# Side-chain swaps in a minibinder against a putative DNA glycosylase

The target was a putative 3-methyladenine DNA glycosylase from Micromonosporaceae.

Target sequence: MTGAARPAPAADDPTRLPAPTAVPRLADRRPAALPGPVDYSWLHAPAAQVAETARALLGWELSAGGVRLRLTEVEAYAGTGEDPASHAHRGPTPRTRVMFGPAGRAYTYFVFGVHWCLNVVCGADGEAAAVLLRAGEAVDGLDLARERRGEVPDRDLARGPARLVVALGITAEANGTSMVDGTGPLLLTPPTRPVAPSAVSAGPRVGVAAAHDVPWRYWITGDPTVSAYRRHVPRRRGGSPQQSRVG

Starting binder sequence: GDDDSADGLSQEQVEGIAEDAKKVLELDDSDEAFRRMGRWLRKNYSPRQVRRILRALRKRMAQ

This is the structural model for those sequences.
């Protein structure tokens, strides 16, 4: 037997998905959601719990444009006045008003002045909270994702928040649309391969100017679709055991 | 490197921002995109933070 850690699945092998279980493949996994409505109530948890909501999104799947991604890296952002790194900390503007609306809506914004990124709105209606979707593994629709992303390895199709949006084929028109009822271009669905708590890493958020010590970035540990953010250049000072990876 | 986490960003965070920025520029590598990115960074980060981010970005783009 090798329950040896399966290498993170190659993005080009969707046929290796585990079957839903009524019995014991990976004994503790739950079957896929039954035909009744999917429970999205956890997205409405108070904005103060946005970190827990973000972590719960890991392993959920996001479908759009003929592609389905398993979410592998996310970041949490809190509402008005509570999180200086949040777009909403000074209150609503025309650009941020979607964050204050119903949970389960898409919030797209233009990052670096160059490209769109995608968030899931969460929290009670009127509260601002959002989860940035930073990375995913393409588990269906790989031909379309490859067409959109060009000649990159499958693990790189949605390895980064702008790449994720390109792989899904969405743009600004997704902003404000529901991700939970099938009426818009995006749909969140429960994980076919749930993520165990022990498989989750947490760390500081990327891309924030303030509140940088808050550990509200979550990712599936070791997943090849998650970017490494350590310096790859040689050490220039201090003689630290830190690697010398100067580019 | 200018390791000045007193400006509110660890070096790991600077590298993450630079990696995200590089990936965005892979999608649009025009001179206009680079100028927009510089303007956006100056709006969102302090001048010292911007210098650190751009240094890391240039190294990543050169690889």
């Amino acid at each position: 037997m090798t329950g040896a850690a399966r290498p993170a699945p190659a993005a080009d092998d969707p046929t290796r998905l585990p079957a839903p279980t009524a019995v014991p493949r990976l004994a503790d996994r739950r079957p896929a959601a039954l035909p009744g409505p999917v429970d999205y109530s956890w997205l409405h948890a108070p904005a103060a719990q946005v970190a827990e909501t973000a972590r719960a999104l890991l392993g959920w799947e996001l479908s759009a444009g003929g592609v389905r991604l398993r979410l592998t890296e996310v970041e949490a952002y809190a509402g008005t006045g509570e999180d200086p790194a949040s777009h909403a900390h000074r209150g609503p503007t025309p650009r941020t008003r979607v964050m204050f609306g119903p949970a389960g809506r898409a919030y797209t914004y233009f990052v670096f002045g160059v490209h769109w990124c995608l968030n899931v709105v969460c929290g009670a209606d009127g509260e601002a909270a959002a989860v940035l979707l930073r990375a995913g593994e393409a588990v269906d629709g790989l031909d379309l994702a490859r067409e959109r992303r060009g000649e990159v390895p499958d693990r790189d199709l949605a390895r980064g928040p702008a790449r994720l949006v390109v792989a899904l084929g969405i743009t600004a028109e997704a902003n404000g649309t529901s991700m939970v009822d099938g009426t818009g271009p995006l749909l969140l669905t429960p994980p076919t391969r749930p993520v165990a708590p022990s498989a989750v890493s947490a760390g500081p958020r990327v891309g924030v100017a303030a509140a940088h010590d808050v550990p509200w970035r979550y990712w599936i540990t070791g997943d090849p679709t998650v970017s490494a953010y350590r310096r790859h250049v040689p050490r220039r000072r201090g003689g630290s055991p830190q690697q010398s990876r100067v580019g | 490197g200018d390791d000045d986490s007193a400006d509110g960003l660890s070096q790991e965070q600077v590298e993450g921002i630079a990696e995200d920025a590089k990936k965005v520029l892979e999608l649009d590598d025009s001179d206009e995109a680079f100028r927009r990115m510089g303007r956006w960074l100056r709006k969102n980060y302090s001048p010292r933070q911007v210098r650190r981010i751009l240094r890391a970005l240039r190294k990543r783009m050169a690889q």

All structures and binding effects described here were computed rather than measured.

## Variant 1: Gln13Arg, Ala21Met and Asp28Lys

Placed together in the starting binder, Gln13Arg, Ala21Met and Asp28Lys seemed highly unfavorable to predicted binding. Binder Gln13, on helix 1, had rested on target Pro204 and hydrogen-bonded to the backbone of target His212, while Ala21 and Asp28 had touched target Phe112 and Val114, respectively. The variant could not be placed reliably. Added positive charge may have suited this arginine-rich site poorly, or methionine may have crowded Phe112, but no single swap could be blamed.

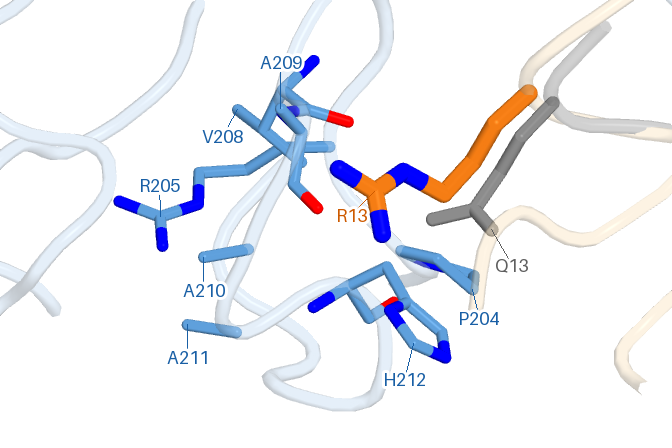
Gln13Arg laid onto the earlier pose near target Pro204 and His212, with the old side chain gray, the new one orange and target residues blue. The close-ups each come from a single predicted structure, whose polar contacts are dashed; the discussion ignores those that don't recur across predictions.

## Variant 2: Leu27Ile

For the binder carrying Leu27Ile, predicted association was strongly disfavored relative to the incumbent, still the starting design. Leu27, at the end of helix 1, had nestled against target His115, Ala162 and Val166. Isoleucine merely moves the side-chain branch closer to the backbone, yet no dependable complex emerged, and the old contacts did not explain so large a loss.

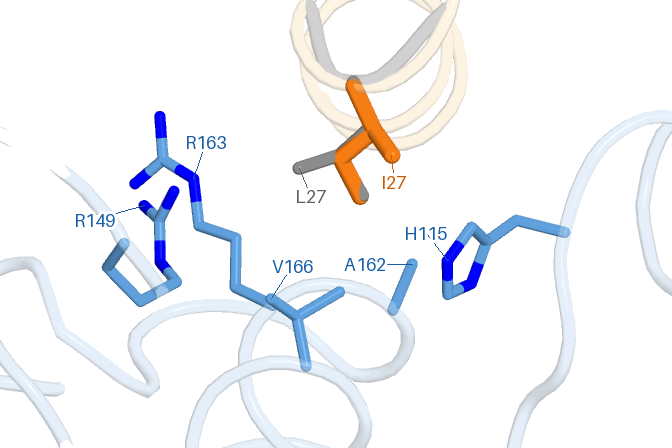
Leu27Ile overlaid on the earlier pose, beside target His115, Ala162 and Val166.

## Variant 3: Gly1Ile, Gly8Gln and Gln13Leu

If Gly1Ile, Gly8Gln and Gln13Leu were introduced, the prediction ran, binding would weaken sharply. Binder Gly1 had only grazed target Arg231, but the Gly8 backbone and Gln13 had both hydrogen-bonded to target His212. The variant's position was uncertain. Leucine cannot form side-chain hydrogen bonds, and replacing glycine restricts a loop, so either change might have disturbed this end of the interface.

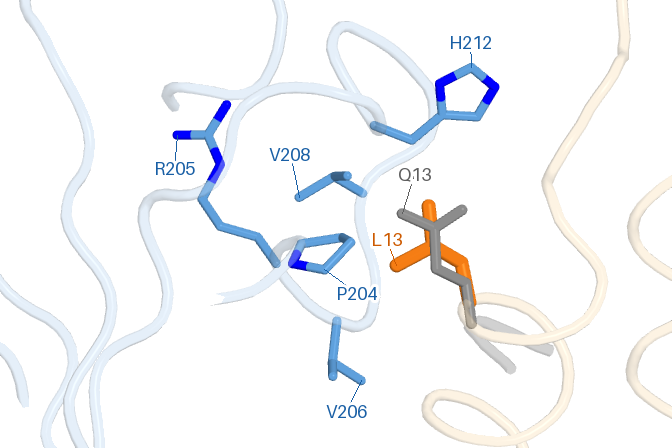
Gln13Leu with target Pro204, Val208 and His212.

## Variant 4: Glu19Leu

For this binder, Glu19Leu hindered predicted binding. Glu19, midway along helix 1, had lain against target Tyr229. Leucine is ordinarily a reasonable partner for an aromatic ring, but no trustworthy pose was obtained, so the cause of the loss remained unclear.

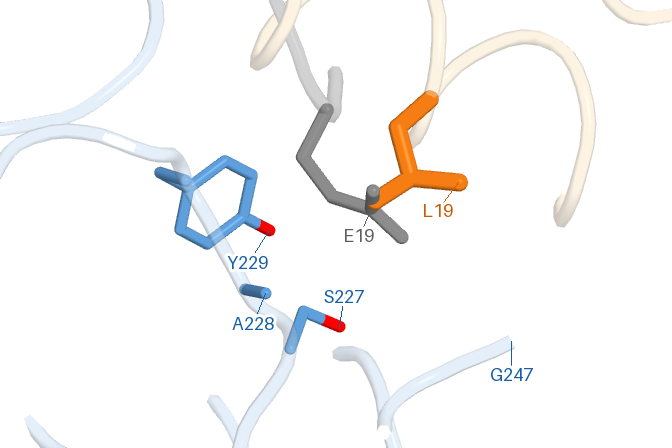
Glu19Leu beside target Ser227, Ala228 and Tyr229.

## Variant 5: Ile17Gln

Modelled binding after Ile17Gln was much weaker. Ile17 of helix 1 had packed against target Phe112 and Gly207, and with glutamine the binder found no convincing placement. Most likely a polar amide was a poor replacement for hydrocarbon against the phenyl ring. The starting design remained the incumbent.

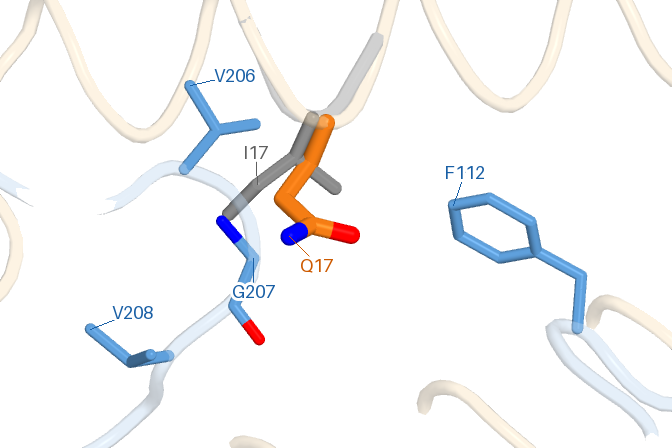
Ile17Gln superposed on the earlier pose, with target Phe112 and Gly207.

## Variant 6: Glu19Leu, Lys23Asp and Met37Ile

The Glu19Leu, Lys23Asp and Met37Ile swaps together enhanced predicted affinity, and this variant became the incumbent. Binder Lys23, on helix 1, had hydrogen-bonded to target Ser227 and the Arg159 backbone, but held its positive charge close to target Arg159 and Arg163. Aspartate traded that arrangement for a salt bridge with Arg163. Binder Leu19 kept the contact with target Tyr229 and extended across Ser227 and Ala228. On helix 2, Ile37 retained methionine's contact with target Phe112 but not with Val114.

The pose also shifted. Binder Asp20 gained target Pro161 and binder Arg36 gained Val114, while binder Trp40 and Leu41 left target Gly113 and Phe112, respectively. Turning repulsion into attraction at position 23 was a plausible source of the gain, especially as Glu19Leu alone had hurt, but that swap was not isolated.

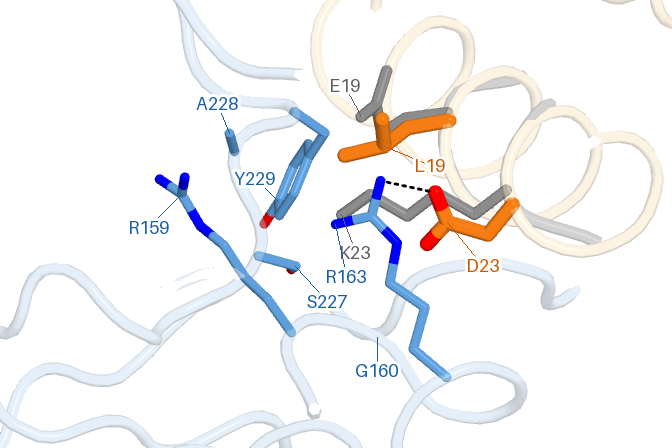
Lys23Asp and Glu19Leu with target Arg159, Arg163, Ser227 and Tyr229.

## Variant 7: Leu27Ile

Leu27Ile, when placed in the new incumbent, seemed favorable to predicted binding, and it was carried forward. Isoleucine met the same target residues as leucine, His115, Ala162 and Val166, so the contacts did not account for the gain. This very swap had been badly tolerated in the starting design. Perhaps the shifted pose presented the patch at an angle better suited to a beta-branched side chain; in any case, the effect depended on the surrounding sequence.

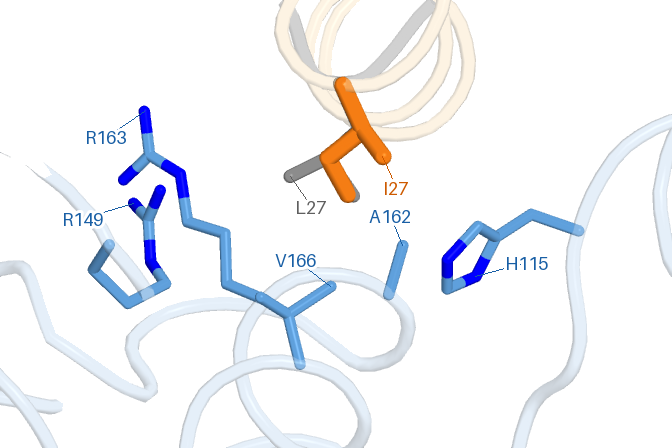
Leu27Ile against target His115, Ala162 and Val166.

## Variant 8: Asp23Leu

With Asp23Leu, computed association was heavily disfavored relative to the incumbent. Binder Asp23 had both leaned on target Arg163 and paired with its charge, and the leucine variant had no well-defined binding mode. Leucine can offer packing but no polar partner for a guanidinium group, which suggested that packing alone was insufficient here.

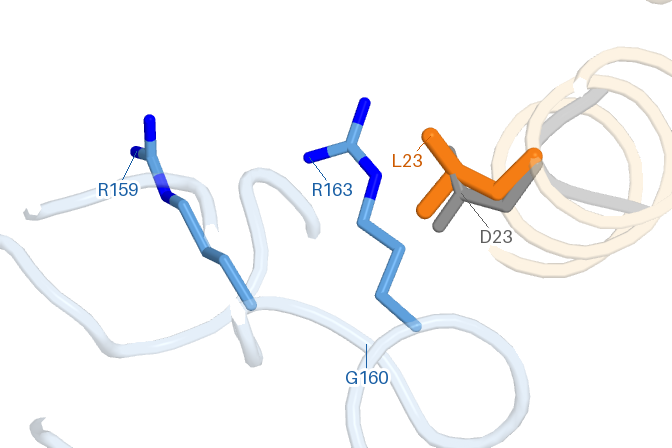
Asp23Leu laid onto the earlier pose, near target Arg159, Gly160 and Arg163.

## Variant 9: Glu26Asp

If Glu26Asp was introduced, binding was expected to weaken. Glu26, late in helix 1, had formed salt bridges with target Arg149 and Arg163, whereas aspartate made no persistent contact. The charge was unchanged, so the likely problem was reach: aspartate is shorter by one methylene group.

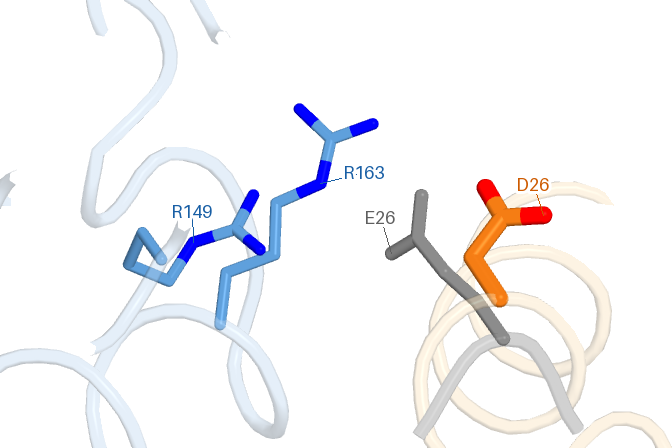
Glu26Asp with target Arg149 and Arg163.

## Variant 10: Asp20Trp, Ala33Leu and Gln49Tyr

For this binder, Asp20Trp, Ala33Leu and Gln49Tyr severely hindered modelled binding. Asp20 of helix 1 had sat against target Phe112 and Pro161 while forming a salt bridge with target Arg134. Ala33 of helix 2 had touched target Val114, and Gln49 of helix 3 had just brushed target His212. No reliable complex was predicted. The combination removed an ion pair and enlarged every swapped side chain, so lost attraction and crowding were both possible causes.

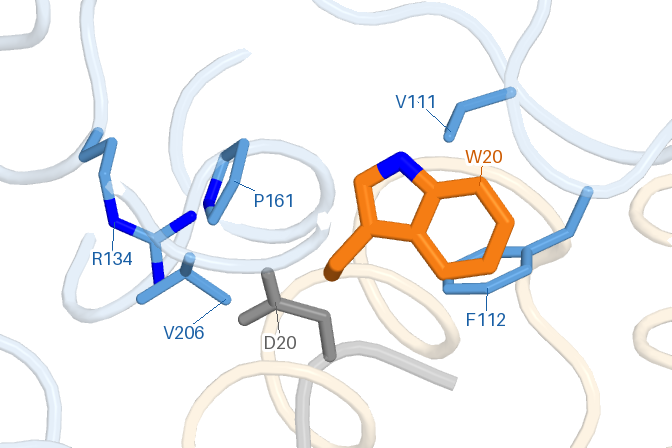
Asp20Trp overlaid on the earlier pose, among target Phe112, Arg134 and Pro161.

## Variant 11: Asp20Ser

Predicted binding after Asp20Ser was far weaker. Serine still touched target Phe112 but lost Pro161 and the salt bridge with Arg134. Farther away, binder Leu9 moved from target His212 to Ala209, and binder Gln13 exchanged its hydrogen bonds to the target backbone at Arg205 and His212 for others at Val208 and Ala209. Because serine is small, crowding was an unlikely explanation, and the result pointed to a need for the carboxylate itself.

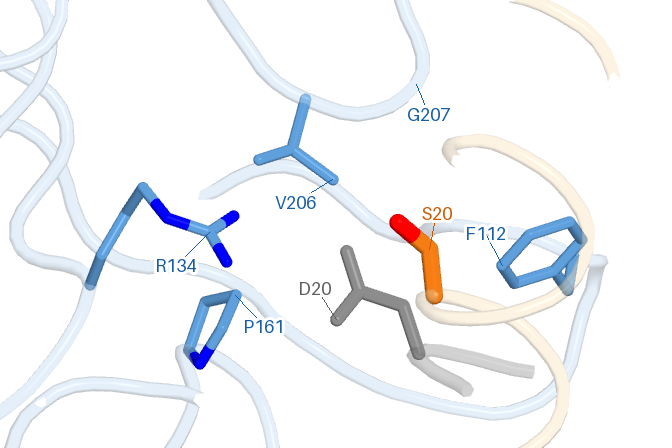
Asp20Ser with target Phe112, Arg134 and Pro161.

## Variant 12: Asn44Met

The Asn44Met swap was roughly neutral with respect to predicted affinity. At the end of binder helix 2, asparagine and methionine alike only skimmed target Ala209. The extra hydrophobic surface apparently found little to cover, and the swap was not kept.

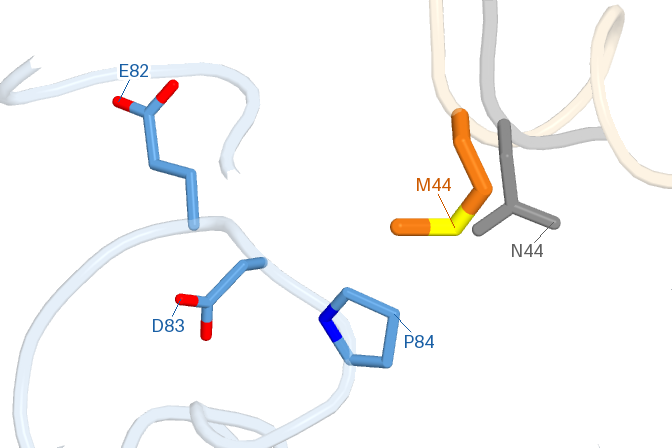
Asn44Met with target Glu82, Asp83 and Pro84.

## Variant 13: Gln49Asn

Gln49Asn, placed in the incumbent, seemed inconsequential for computed binding. Shortening this helix 3 side chain removed a glancing contact with target His212, which had presumably contributed little. The incumbent kept its glutamine.

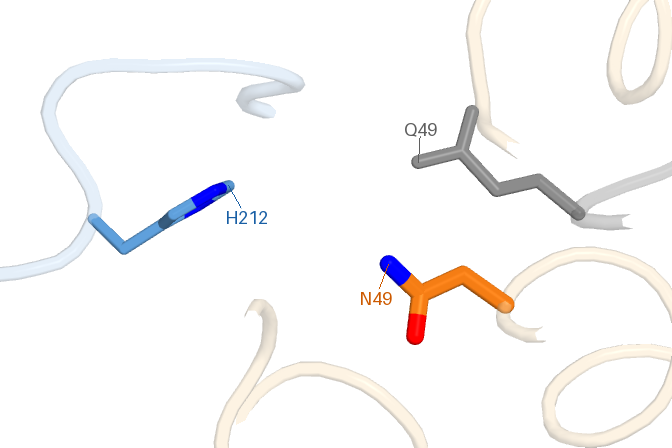
Gln49Asn near target His212.

## Variant 14: Asp23Ser, Phe34Lys and Lys59Arg

For the binder carrying Asp23Ser, Phe34Lys and Lys59Arg, predicted association was disfavored relative to the incumbent. Ser23 stayed against target Arg163, with a hydrogen bond replacing the salt bridge, and binder Lys22 now brought a like charge near that arginine. Binder Leu19 lost target Ala228 and binder Trp40 lost target Val111. Gains elsewhere, including a salt bridge from binder Glu12 to target Arg217, evidently did not compensate.

Binder positions 34 and 59 had no lasting target contact before or after, although lysine in place of phenylalanine could have unsettled the binder's own fold. Poorer charge matching at Arg163 was therefore only one candidate explanation.

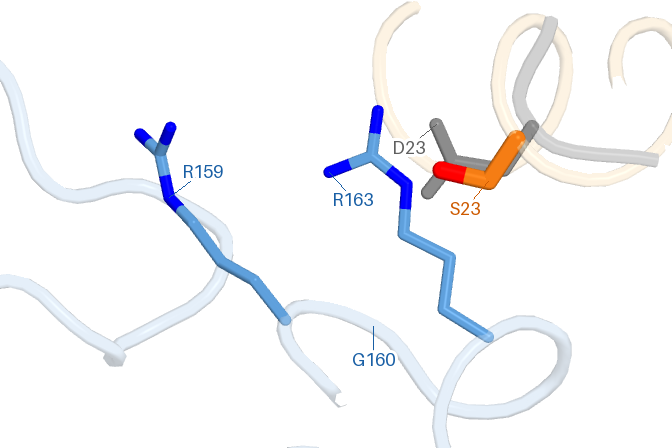
Asp23Ser beside target Arg159, Gly160 and Arg163.

## Variant 15: Asp23Arg, Ile37Met and Trp40Tyr

If Asp23Arg, Ile37Met and Trp40Tyr were introduced, binding was predicted to weaken greatly. Binder Asp23 had paired with target Arg163, Ile37 had contacted target Phe112, and Trp40 had covered target Val111 and Phe112. The variant could not be positioned with any certainty. Arginine probably restored the repulsion seen with lysine at position 23, though the helix 2 swaps may also have loosened the packing around Phe112.

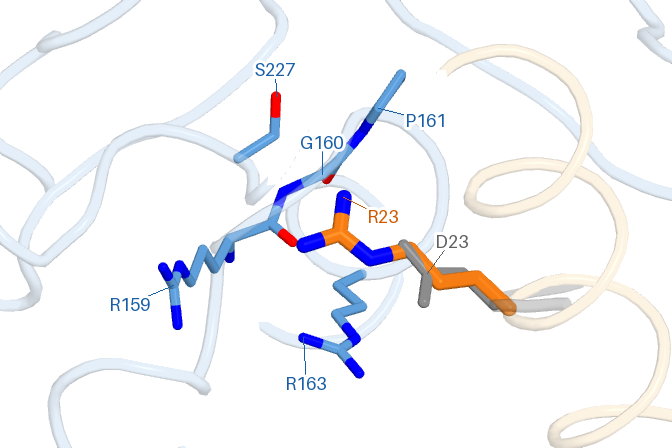
Asp23Arg superposed on the earlier pose, with target Arg159, Arg163 and Ser227.

## Variant 16: Glu12Gln, Gly16Trp and Asn44Phe

In this binder, Glu12Gln, Gly16Trp and Asn44Phe greatly hindered predicted binding. Gly16 of helix 1 had scarcely reached the target, whereas tryptophan packed against target Pro204, Val206 and Tyr229. However, binder Gln12 gave up glutamate's contact with Tyr229 for a faint one with target His232, and Phe44 found no steady partner.

The binder also moved. Its Gln13 and Trp40 gained some packing, but Leu9 left target His212 and Gln13 lost its hydrogen bond to the target Arg205 backbone. The bulky indole may have wedged the helix out of register, although the three swaps were not separated.

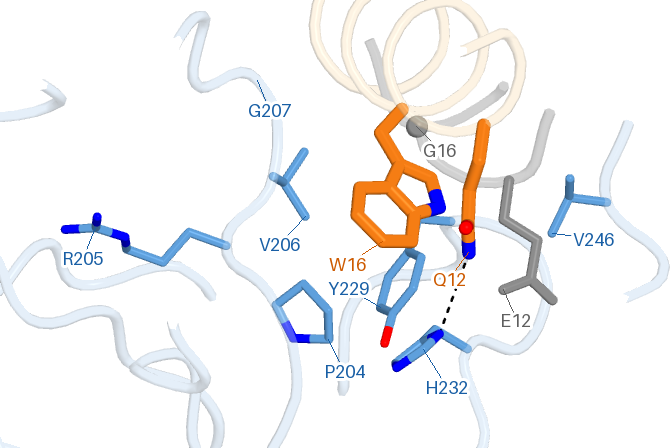
Gly16Trp and Glu12Gln with target Pro204, Val206, Tyr229 and His232.

## Variant 17: Lys22Glu

Computed binding after Lys22Glu was stronger, and the variant became the incumbent. Neither side chain at this helix 1 position touched the target consistently, but the pose changed. Binder Leu9 moved from target His212 to Ala209, and binder Glu12 gained packing on His212 and a backbone hydrogen bond to target Tyr229. Binder Gln13 released the target backbone at Arg205 and His212.

With no direct contact to explain the gain, longer-range electrostatics was a reasonable inference. Lys22 had approached target Arg163 in variant 14, and an acid should sit more comfortably near that basic patch.

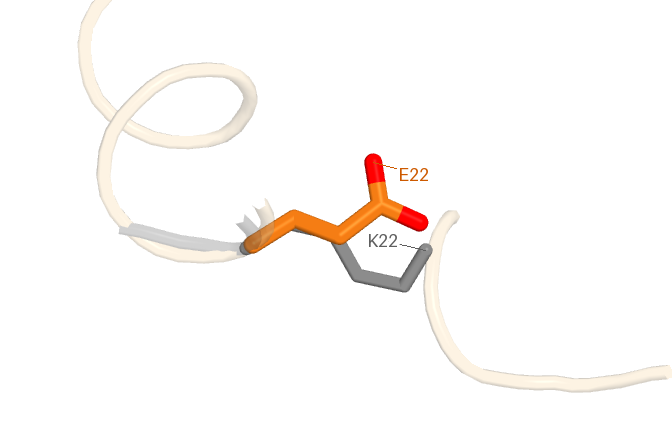
Lys22Glu with the old binder laid onto the new pose and no target residue close enough to draw.

## The final design

Variant 17 was the best overall, carrying Glu19Leu, Lys22Glu, Lys23Asp, Leu27Ile and Met37Ile. Its predicted binding was far better than that of the starting design, and its interface was modelled with confidence.

Final binder sequence: GDDDSADGLSQEQVEGIALDAEDVLEIDDSDEAFRRIGRWLRKNYSPRQVRRILRALRKRMAQ

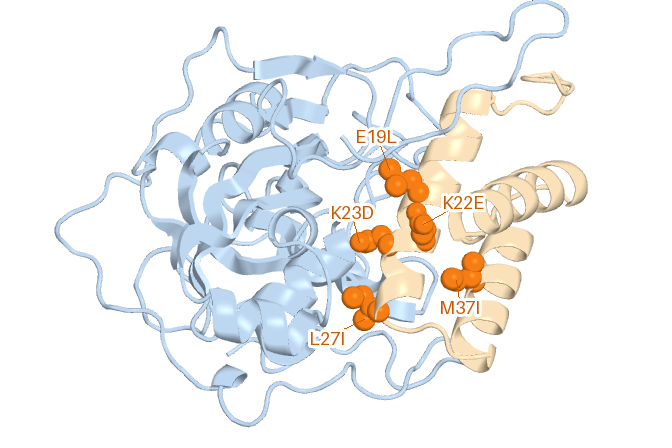
The whole final complex, with the target pale blue, the binder pale orange and side chains that differ from the start as orange spheres.

## What this target wants from a binder

The predictions favored an acidic helix 1 facing the target's arginines. Binder Asp20 paired with target Arg134, Asp23 with target Arg163, and Glu26 with target Arg149 and Arg163. In the final model Asp23 also hydrogen-bonded to the target backbone at Ala162 and Arg163. Every variant that replaced one of these acids fared worse, and position 26 appeared to need glutamate's length as well as its charge. Glutamate was also preferred to lysine at position 22, just outside the contact surface.

Beside these charges, the favored design supplied nonpolar packing. Binder Ile17, Ala21, Ile37 and Trp40 gathered around target Phe112, while binder Val24, Ala33 and Ile37 met target Val114. Binder Ile27 covered target His115, Ala162 and Val166, though it outperformed leucine only after positions 19, 23 and 37 had changed. Binder Glu12 and Leu19 lay on target Tyr229, and binder Gln13 offered a polar amide to the target backbone at Val208 and Ala209.

The predictions argued against a basic or purely hydrophobic side chain at binder position 23, a polar one at 17 and loss of the acid at 20. Added bulk at 16, 21 or 33 was also suspect, though it was tried only alongside other swaps. The single swaps at the peripheral positions 44 and 49 made little predicted difference.